# A two-helix minibinder on antibiotic biosynthesis monooxygenase from Pseudonocardia

The most distinctive feature of this site is an arginine set in an otherwise greasy stretch of the target, with isoleucine and alanine just before it and leucine just after. The target is an antibiotic biosynthesis monooxygenase from Pseudonocardia, and the sequence used may be only one of its domains.

Target sequence: MNEIGAVLRIARFEVPDAAVDEFLDGLRVTHDMLGGLPGCGQNLLLEGQPGDGSTPLLTVVEWADDAAFAAARREAQRAQEAAGFSPIRTIARLGVAADAGVYRVRPWR

Starting binder sequence: DDDDEDEEIREFLEKFLEILRKALRKFVVKKDENGGKLSEEEREEYERLMRIYAFLMYYKFSEEALNVI

Structure prediction before any mutation:
Amino acid sequence: MNEIGAVLRIARFEVPDAAVDEFLDGLRVTHDMLGGLPGCGQNLLLEGQPGDGSTPLLTVVEWADDAAFAAARREAQRAQEAAGFSPIRTIARLGVAADAGVYRVRPWR
Amino acid sequence: DDDDEDEEIREFLEKFLEILRKALRKFVVKKDENGGKLSEEEREEYERLMRIYAFLMYYKFSEEALNVI
């Protein structure tokens, strides 16, 4: 499924229930754009069980290699600047807990 | 040593981010209940907290981890 050499960008969010629809609209726009970029493989949005007034979300985006990831990062930054969009300011405005990282496939065997 | 200080700083940062997030969430809930309205004083505090939280989030994450949220 995921190839050795692939780069996975994984982000976890905890979103106040009142803000979930707005946050998902933003994720949809962003992740539709990412899915059209060269080297994008998997592009998943996962939703966990809501509790204590918030909903956990997880995004998983696969890039074919480091070069594809670096190019996608630059294009995403360019598109965000052109649109006047700040993911961090949106996360702050909506009271979202966010954590993200970059991963590589580690084979089981 | 430096590793112990770095760990203490990260723990403080995470705790402080949690406090800020909880405060921001009170404004998110209040806005939802009031059709998007906050008093001028409430809006000023909300904006102040947003700026602090955003600054600390930029400090916490590498640019590589944040650019595609």

That arginine is R93 of the target. In the starting model, binder M50 packs against it and the side chain of binder Y46 hydrogen-bonds to its backbone. Nearby, binder V28 covers target L94, Y53 lies on I91 and A92, and the binder's last residue, I69, sits among F13, P87 and I91. Nothing here was measured: the structures and the effects alike come from a structure prediction model. Each variant below is compared with the parent sequence, the best design so far.

1. This variant carries M50L, Y58L, E64W and I69L. In the parent sequence, M50 packs on target R93, Y58 on I88, and I69 on F13, P87 and I91, while E64 only grazes R73. Should the binder carry all four substitutions, its affinity for the target is predicted to fall a long way. The model settles on no reliable placement, so no new contacts can be read. Four changes arrive together, and the loss can't be pinned on any one of them. The parent sequence stays as it was.

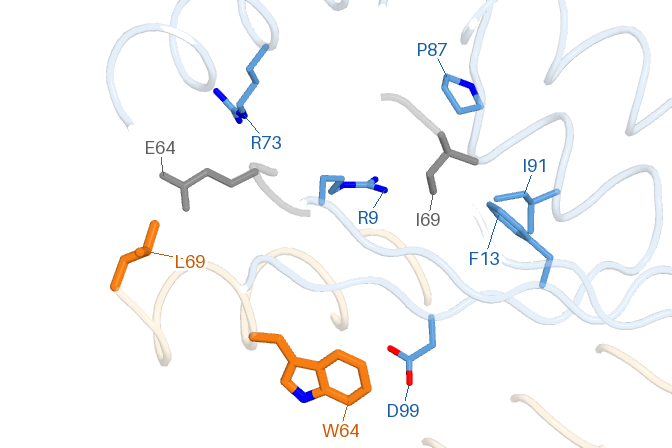
I69L and E64W laid onto the parent's pose, near target residues F13, R73, P87 and I91, with the old side chains gray, the new ones orange and the target's blue. These views use one predicted model apiece and draw its polar contacts as dashes; a bond that most other predictions lack is treated as absent in the text.

2. The single substitution is V28S, in helix 1, where V28 packs on target L94. With V28S, the overall complex is predicted to be much more loosely bound. The variant's pose is too uncertain to show what S28 touches. A likely reason is that serine is smaller and more polar than valine, and so a poorer partner for a leucine. V28 stays.

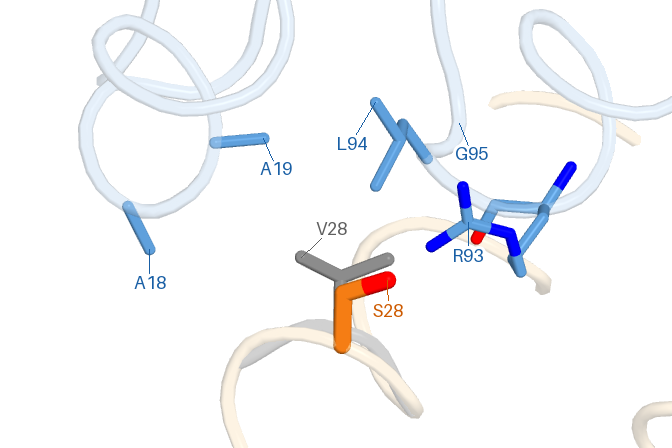
V28S laid onto the parent's pose, near target residues A18, A19, R93, L94 and G95.

3. The single substitution is M50E, in helix 2, where M50 packs on target R93. From what the model says, M50E likely enhances binding, and by a large margin. E50 forms a salt bridge with target R89 and packs on A92 and R93. Elsewhere, binder K60 pairs with target D99 and L66 reaches A100, although binder E14 now sits near D99, a like charge. Opposite charges at R89 may contribute, but the shifts elsewhere leave the cause open. M50E carries forward into the parent sequence.

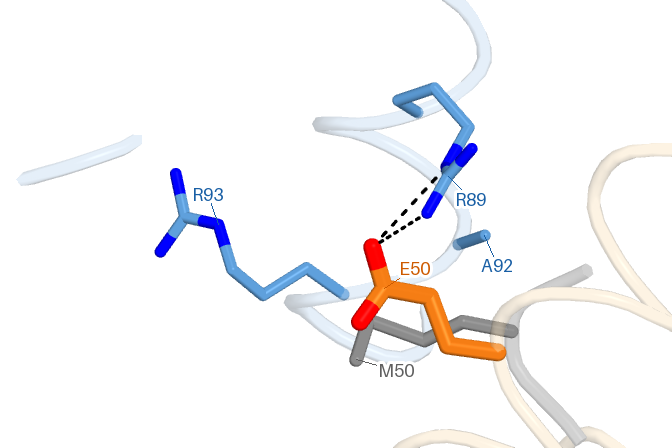
M50E beside target residues R89, A92 and R93.

4. The single substitution is A65N, in the loop after helix 2, where the backbone of A65 hydrogen-bonds to target R73. Should the binder carry A65N, its affinity for the target is expected to hold steady. That hydrogen bond disappears, N65 comes only loosely near R9, and L66 no longer packs on A100. The contacts alone don't explain why these losses cost nothing. A65 stays.

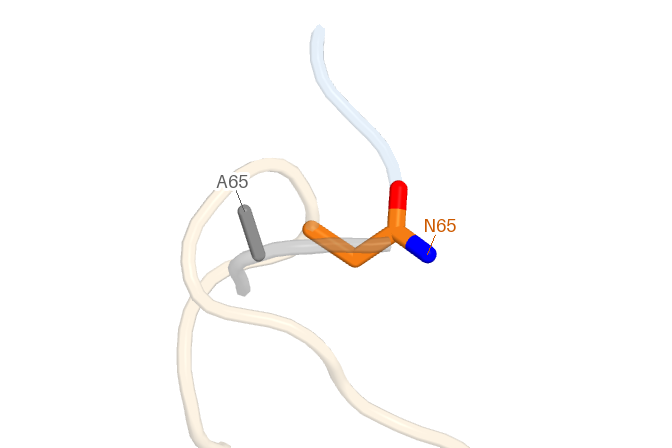
A65N, with no target residue close enough to be drawn.

5. The single substitution is E64T, near the end of helix 2, where E64 makes only slight contact with target A100. With E64T, the overall complex is predicted to be just as tightly bound. T64 has no lasting contact with the target. The likely reason is simply that little was there to lose. E64 stays.

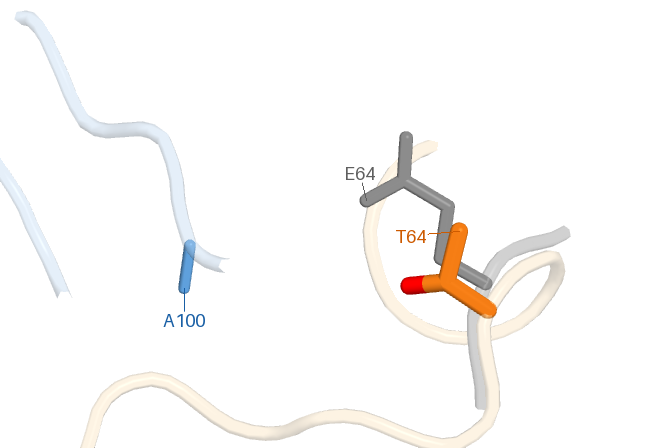
E64T near target residue A100.

6. This variant carries D1S, R25N, V29A and M57V. D1 and V29 have no lasting target contact. The side chain of R25 hydrogen-bonds to the backbone of target E14 and G95, pairs with the charge of E14, and packs on P16 and G95; M57 packs on A98. From what the model says, the four together likely diminish binding, and severely. N25 keeps only faint contact with P16, L94 and G95, V57 moves to I88, and the binder's tail loses contacts with R9, T30 and I91. Asparagine is shorter than arginine and uncharged, which may matter here, but the substitutions aren't separated. None is kept.

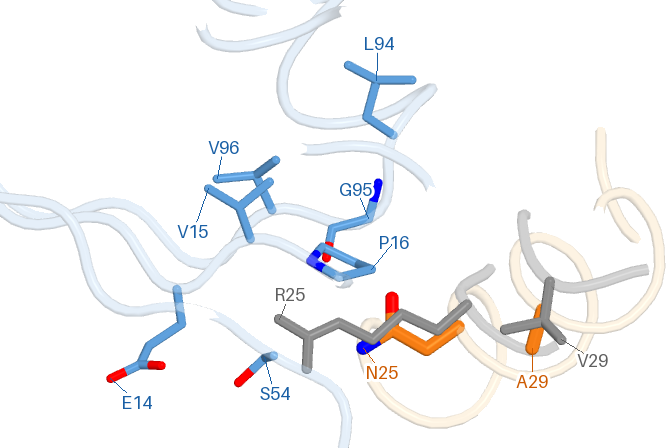
R25N and V29A near target residues E14, P16, L94 and G95.

7. The single substitution is Y53E, in the middle of helix 2. Y53 packs on target I91 and A92, and its side chain hydrogen-bonds to the backbone of V96. Should the binder carry Y53E, its affinity for the target is predicted to fall steeply. No dependable pose remains from which to read E53's contacts. Glutamate brings a charge and no aromatic ring to a greasy surface, which is the likely problem. Y53 stays.

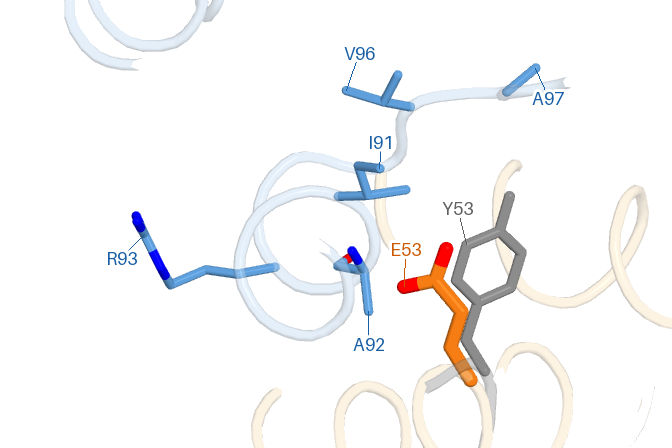
Y53E laid onto the parent's pose, near target residues I91, A92, R93, V96 and A97.

8. The single substitution is E50V, at the position where E50 pairs with target R89 and packs on A92 and R93. With E50V, the overall complex is predicted to be just as tightly bound. V50 packs on R89, A92 and R93, and binder E47 now forms a salt bridge with R89, while V68 loses I91 and I69 loses T30. Retained packing, with E47 supplying the charge, may explain the balance. E50 stays.

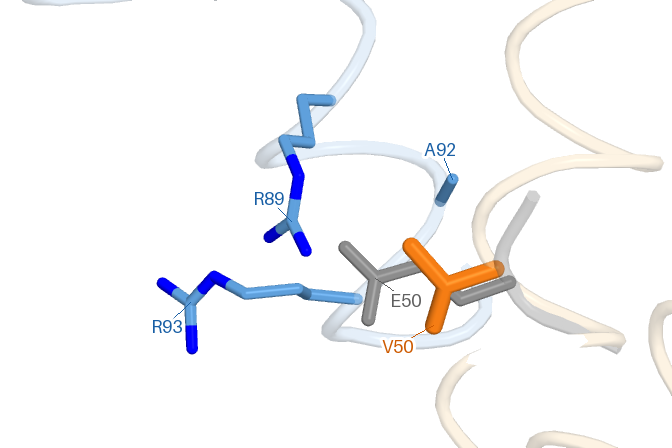
E50V beside target residues R89, A92 and R93.

9. This variant carries R25K, Y46W, E50Y and M57V. R25 holds target E14, P16 and G95; the side chain of Y46 hydrogen-bonds to the backbone of R93 and packs on it; E50 meets R89, A92 and R93; M57 packs on A98. From what the model says, this set likely diminishes binding, by a large margin. The predicted placement is unreliable, so new contacts can't be described. All four positions touch the target, and nothing here shows which change does the damage. The parent sequence is unchanged.

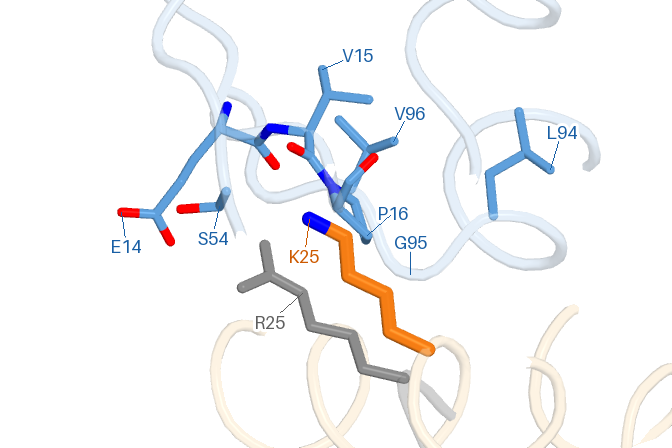
R25K laid onto the parent's pose, near target residues E14, P16, L94 and G95.

10. This variant carries R21Y, L24F, E50S and N67Q. R21 packs on target G95 and A97, L24 lies at the fringe of A92 and G95, E50 meets R89, A92 and R93, and the backbone of N67 hydrogen-bonds to R9. Should the binder carry all four, its affinity for the target is expected to fall far. The new side chains have no trustworthy positions. Added bulk in helix 1 is one possible cause, but the set can't be untangled. None is kept.

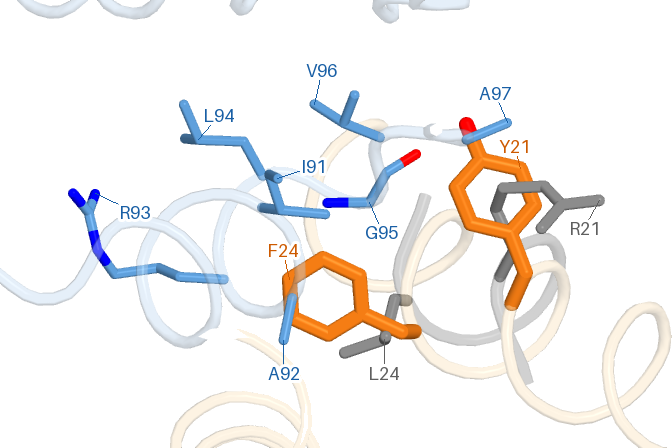
R21Y and L24F laid onto the parent's pose, near target residues A92, L94, G95 and A97.

11. The single substitution is M57Q, in helix 2, where M57 packs on target A98. With M57Q, the overall complex is predicted to be far more loosely bound. Q57 only skims I91 and A98, and K60 loses both its salt bridge with D99 and its side chain's hydrogen bond to the backbone of A98. New contacts from E64 to R73 and from the backbone of A65 to R9 don't make up for this. A polar amide is probably a poor substitute for methionine against these greasy residues. M57 stays.

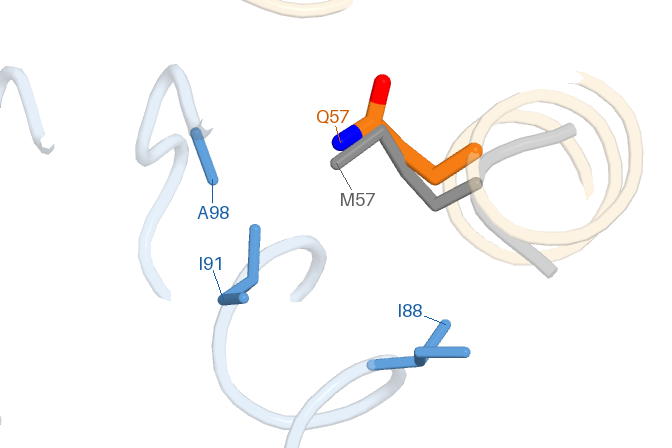
M57Q near target residues I88, I91 and A98.

12. This variant carries E7Q, A65N, N67Q and V68P. E7 has no lasting target contact. The backbones of A65 and N67 hydrogen-bond to target R73 and R9, and V68 packs on I88 and I91. From what the model says, the four together likely enhance binding, by a clear margin. The side chains of N65 and Q67 add hydrogen bonds to R73 and Q77, P68 keeps its packing while its backbone bonds to R9, and I69 reaches F85. The extra polar contacts may help, but A65N alone was neutral and the other three aren't isolated. All four carry forward, alongside M50E.

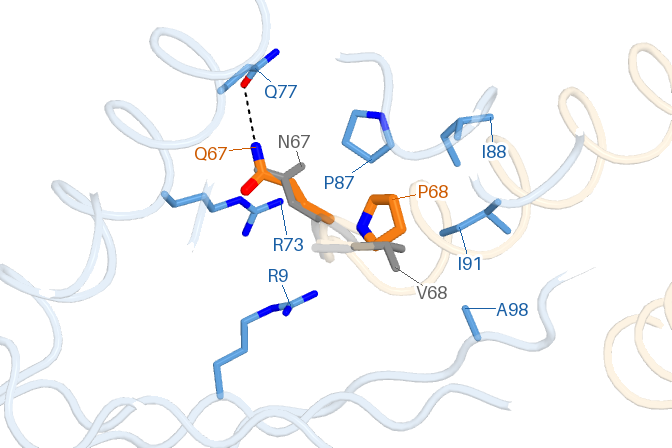
V68P and N67Q near target residues R9, Q77, I88 and I91.

13. This variant carries R43E, E64K, N65G and L66E. R43 has no lasting target contact, E64 barely meets target A100, N65 hydrogen-bonds to R73 through both backbone and side chain, and L66 packs on A100. Should the binder carry all four, its affinity for the target is predicted to hold steady. K64 pairs with D99 and E66 with R9 and R73, but G65 keeps only its backbone bond, K60 lets go of D99, and P68 loses R9. New charge pairs seem to offset the losses. The parent sequence stays.

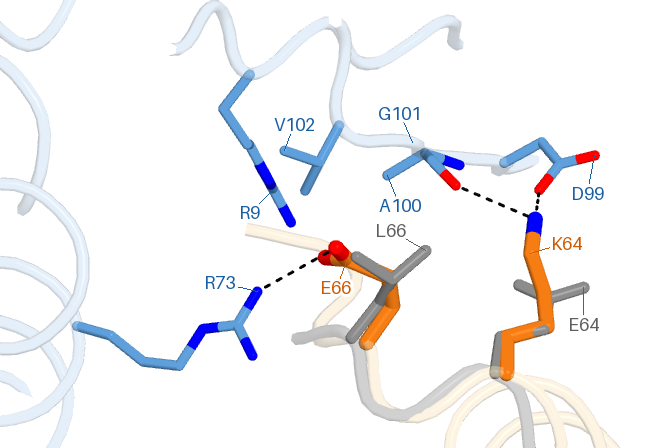
L66E and E64K near target residues R9, R73, D99 and A100.

14. This variant carries L24I, V28T, Y46L and N65W. L24 sits at the edge of target A92 and G95, V28 packs on L94, Y46 holds R93, and N65 hydrogen-bonds to R73. With these four, the overall complex is predicted to be much more loosely bound. The model gives no firm pose to inspect. Leucine can't replace the hydrogen bond from tyrosine's side chain, a plausible cost among several. None is kept.

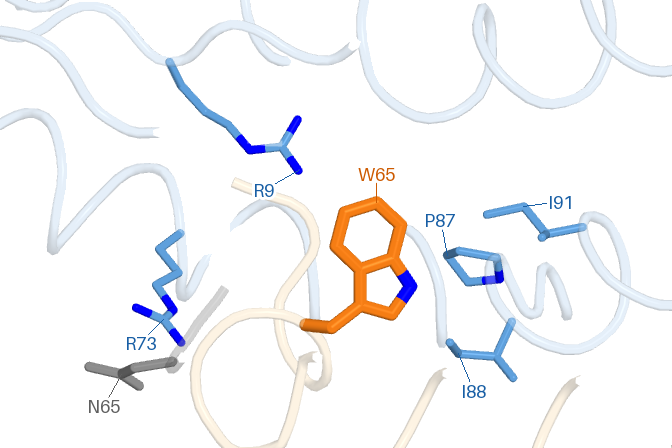
N65W laid onto the parent's pose, near target residues R9, R73, I88 and I91.

15. This variant carries Y46R, E50K, K60I and P68D. Y46 holds target R93, E50 packs on A92 and R93, K60 pairs with D99 and bonds to the backbone of A98, and P68 packs on I88 and I91 while its backbone meets R9. From what the model says, this set likely diminishes binding, and heavily. The new contacts can't be resolved. Two added positive charges near R93 may repel it, though the four changes can't be told apart. The parent sequence stays.

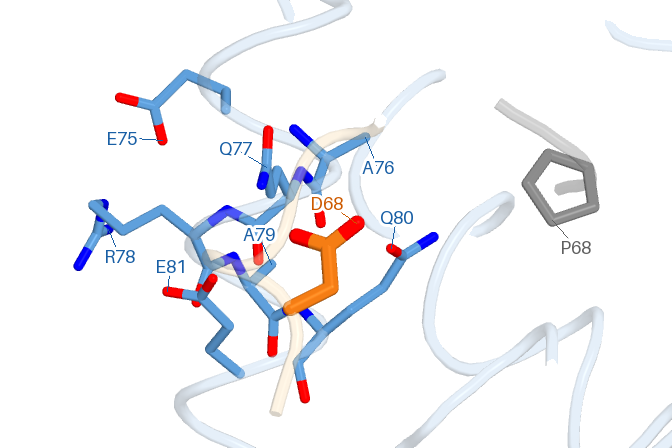
P68D laid onto the parent's pose, with target residues Q77, R78, Q80 and E81 among those drawn.

16. The single substitution is R51D, in helix 2, where R51 has no lasting target contact. Should the binder carry R51D, its affinity for the target is expected to hold steady. D51 forms a salt bridge with target R89 and E50 packs on R89 too, while I69 loses F85. The gain and the loss may cancel. R51 stays.

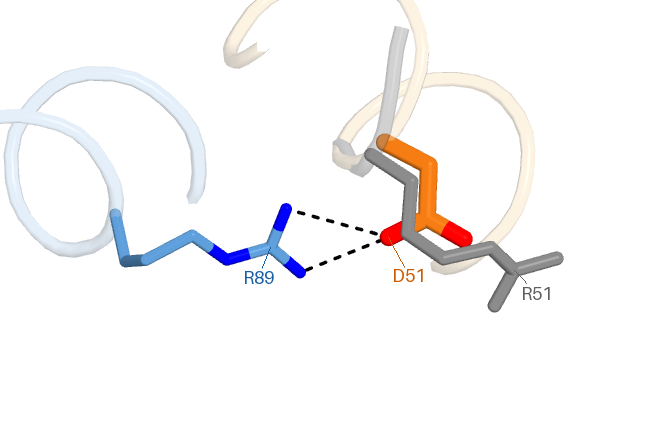
R51D beside target residue R89.

17. This variant carries R25V, A54M, Q67Y and I69E. R25 bonds to the backbone of target E14 and G95 and packs on P16 and G95; A54 lightly touches I88 and A92; Q67 meets R9 and Q77; I69 fills a pocket of F13, F23, L27, T30, F85, P87 and I91. With these four, the overall complex is predicted to be more loosely bound. V25 keeps only packing, M54 gains I88 and R89, Y67 loses Q77, and E69 keeps just F13 and L27. A charged side chain in that greasy pocket is a likely cost, though not an isolated one. None is kept.

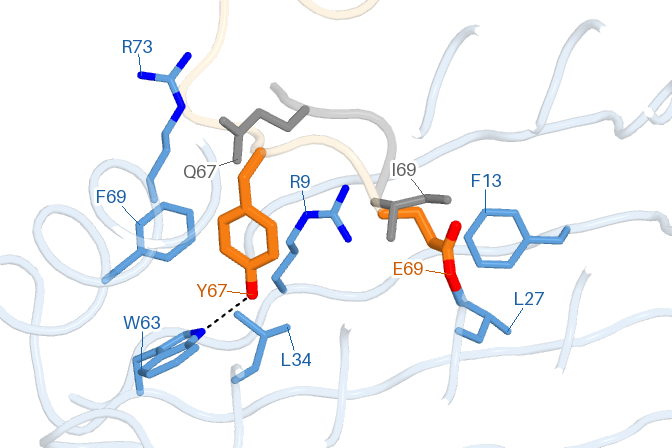
I69E and Q67Y near target residues R9, F13, L27 and R73.

18. This variant carries D32A, Y46R, E47K and N65G. D32 packs on target A18, Y46 bonds to the backbone of R93 and packs on it, E47 has no lasting contact, and N65 hydrogen-bonds to R73. From what the model says, the four together likely diminish binding, by a clear margin. A32 scarcely meets A18, R46 keeps the bond but not the packing, and G65 loses its side-chain bond, while L66 gains G101. The loss of tyrosine's ring over R93 may contribute. The parent sequence stands.

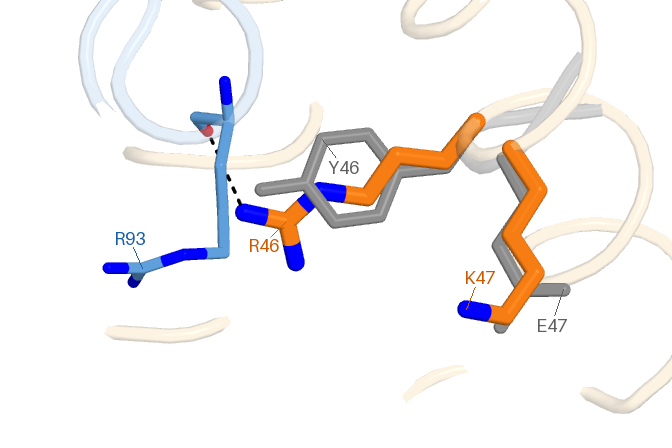
Y46R and E47K near target residue R93.

The best design overall is the variant of paragraph 12, which carries M50E, E7Q, A65N, N67Q and V68P. It is predicted to bind far more tightly than the starting design.

Final binder sequence: DDDDEDQEIREFLEKFLEILRKALRKFVVKKDENGGKLSEEEREEYERLERIYAFLMYYKFSEENLQPI

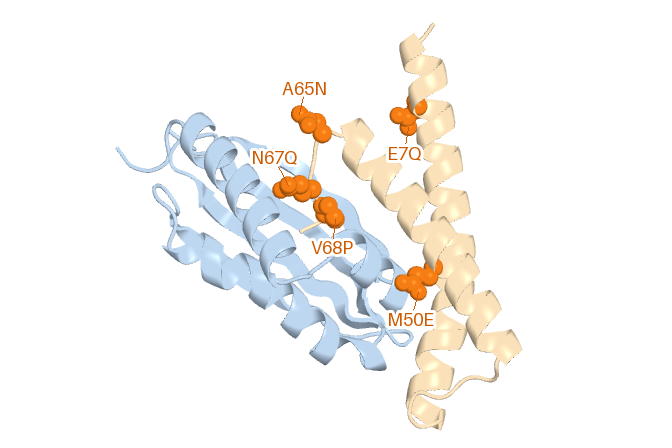
The whole final complex, with the target pale blue, the binder pale orange, and the side chains that differ from the start as orange spheres.

What this target wants, as far as the predictions go, is a greasy core with polar contacts around it. The clearest evidence comes from single substitutions: the predictions favor valine at 28 against L94, tyrosine at 53 against I91 and A92, and methionine at 57 against A98, and they disfavor the polar or charged replacements tried there. At 50, glutamate is strongly favored over methionine, yet valine does as well as glutamate, so a negative charge isn't strictly needed.

Other lessons rest on grouped changes and are less certain. Every set that alters R25, Y46 or I69 is predicted to bind worse, which favors keeping arginine by E14 and G95, tyrosine on R93, and isoleucine in the pocket around F13. In the tail, asparagine at 65, glutamine at 67 and proline at 68 are favored as a group. Positions 51 and 64 look tolerant: R51D and E64T each leave predicted binding unchanged. K60 seems worth keeping for its charge pairing with D99, and further negative charge near D99 is best avoided on general grounds, since binder E14 already sits close by.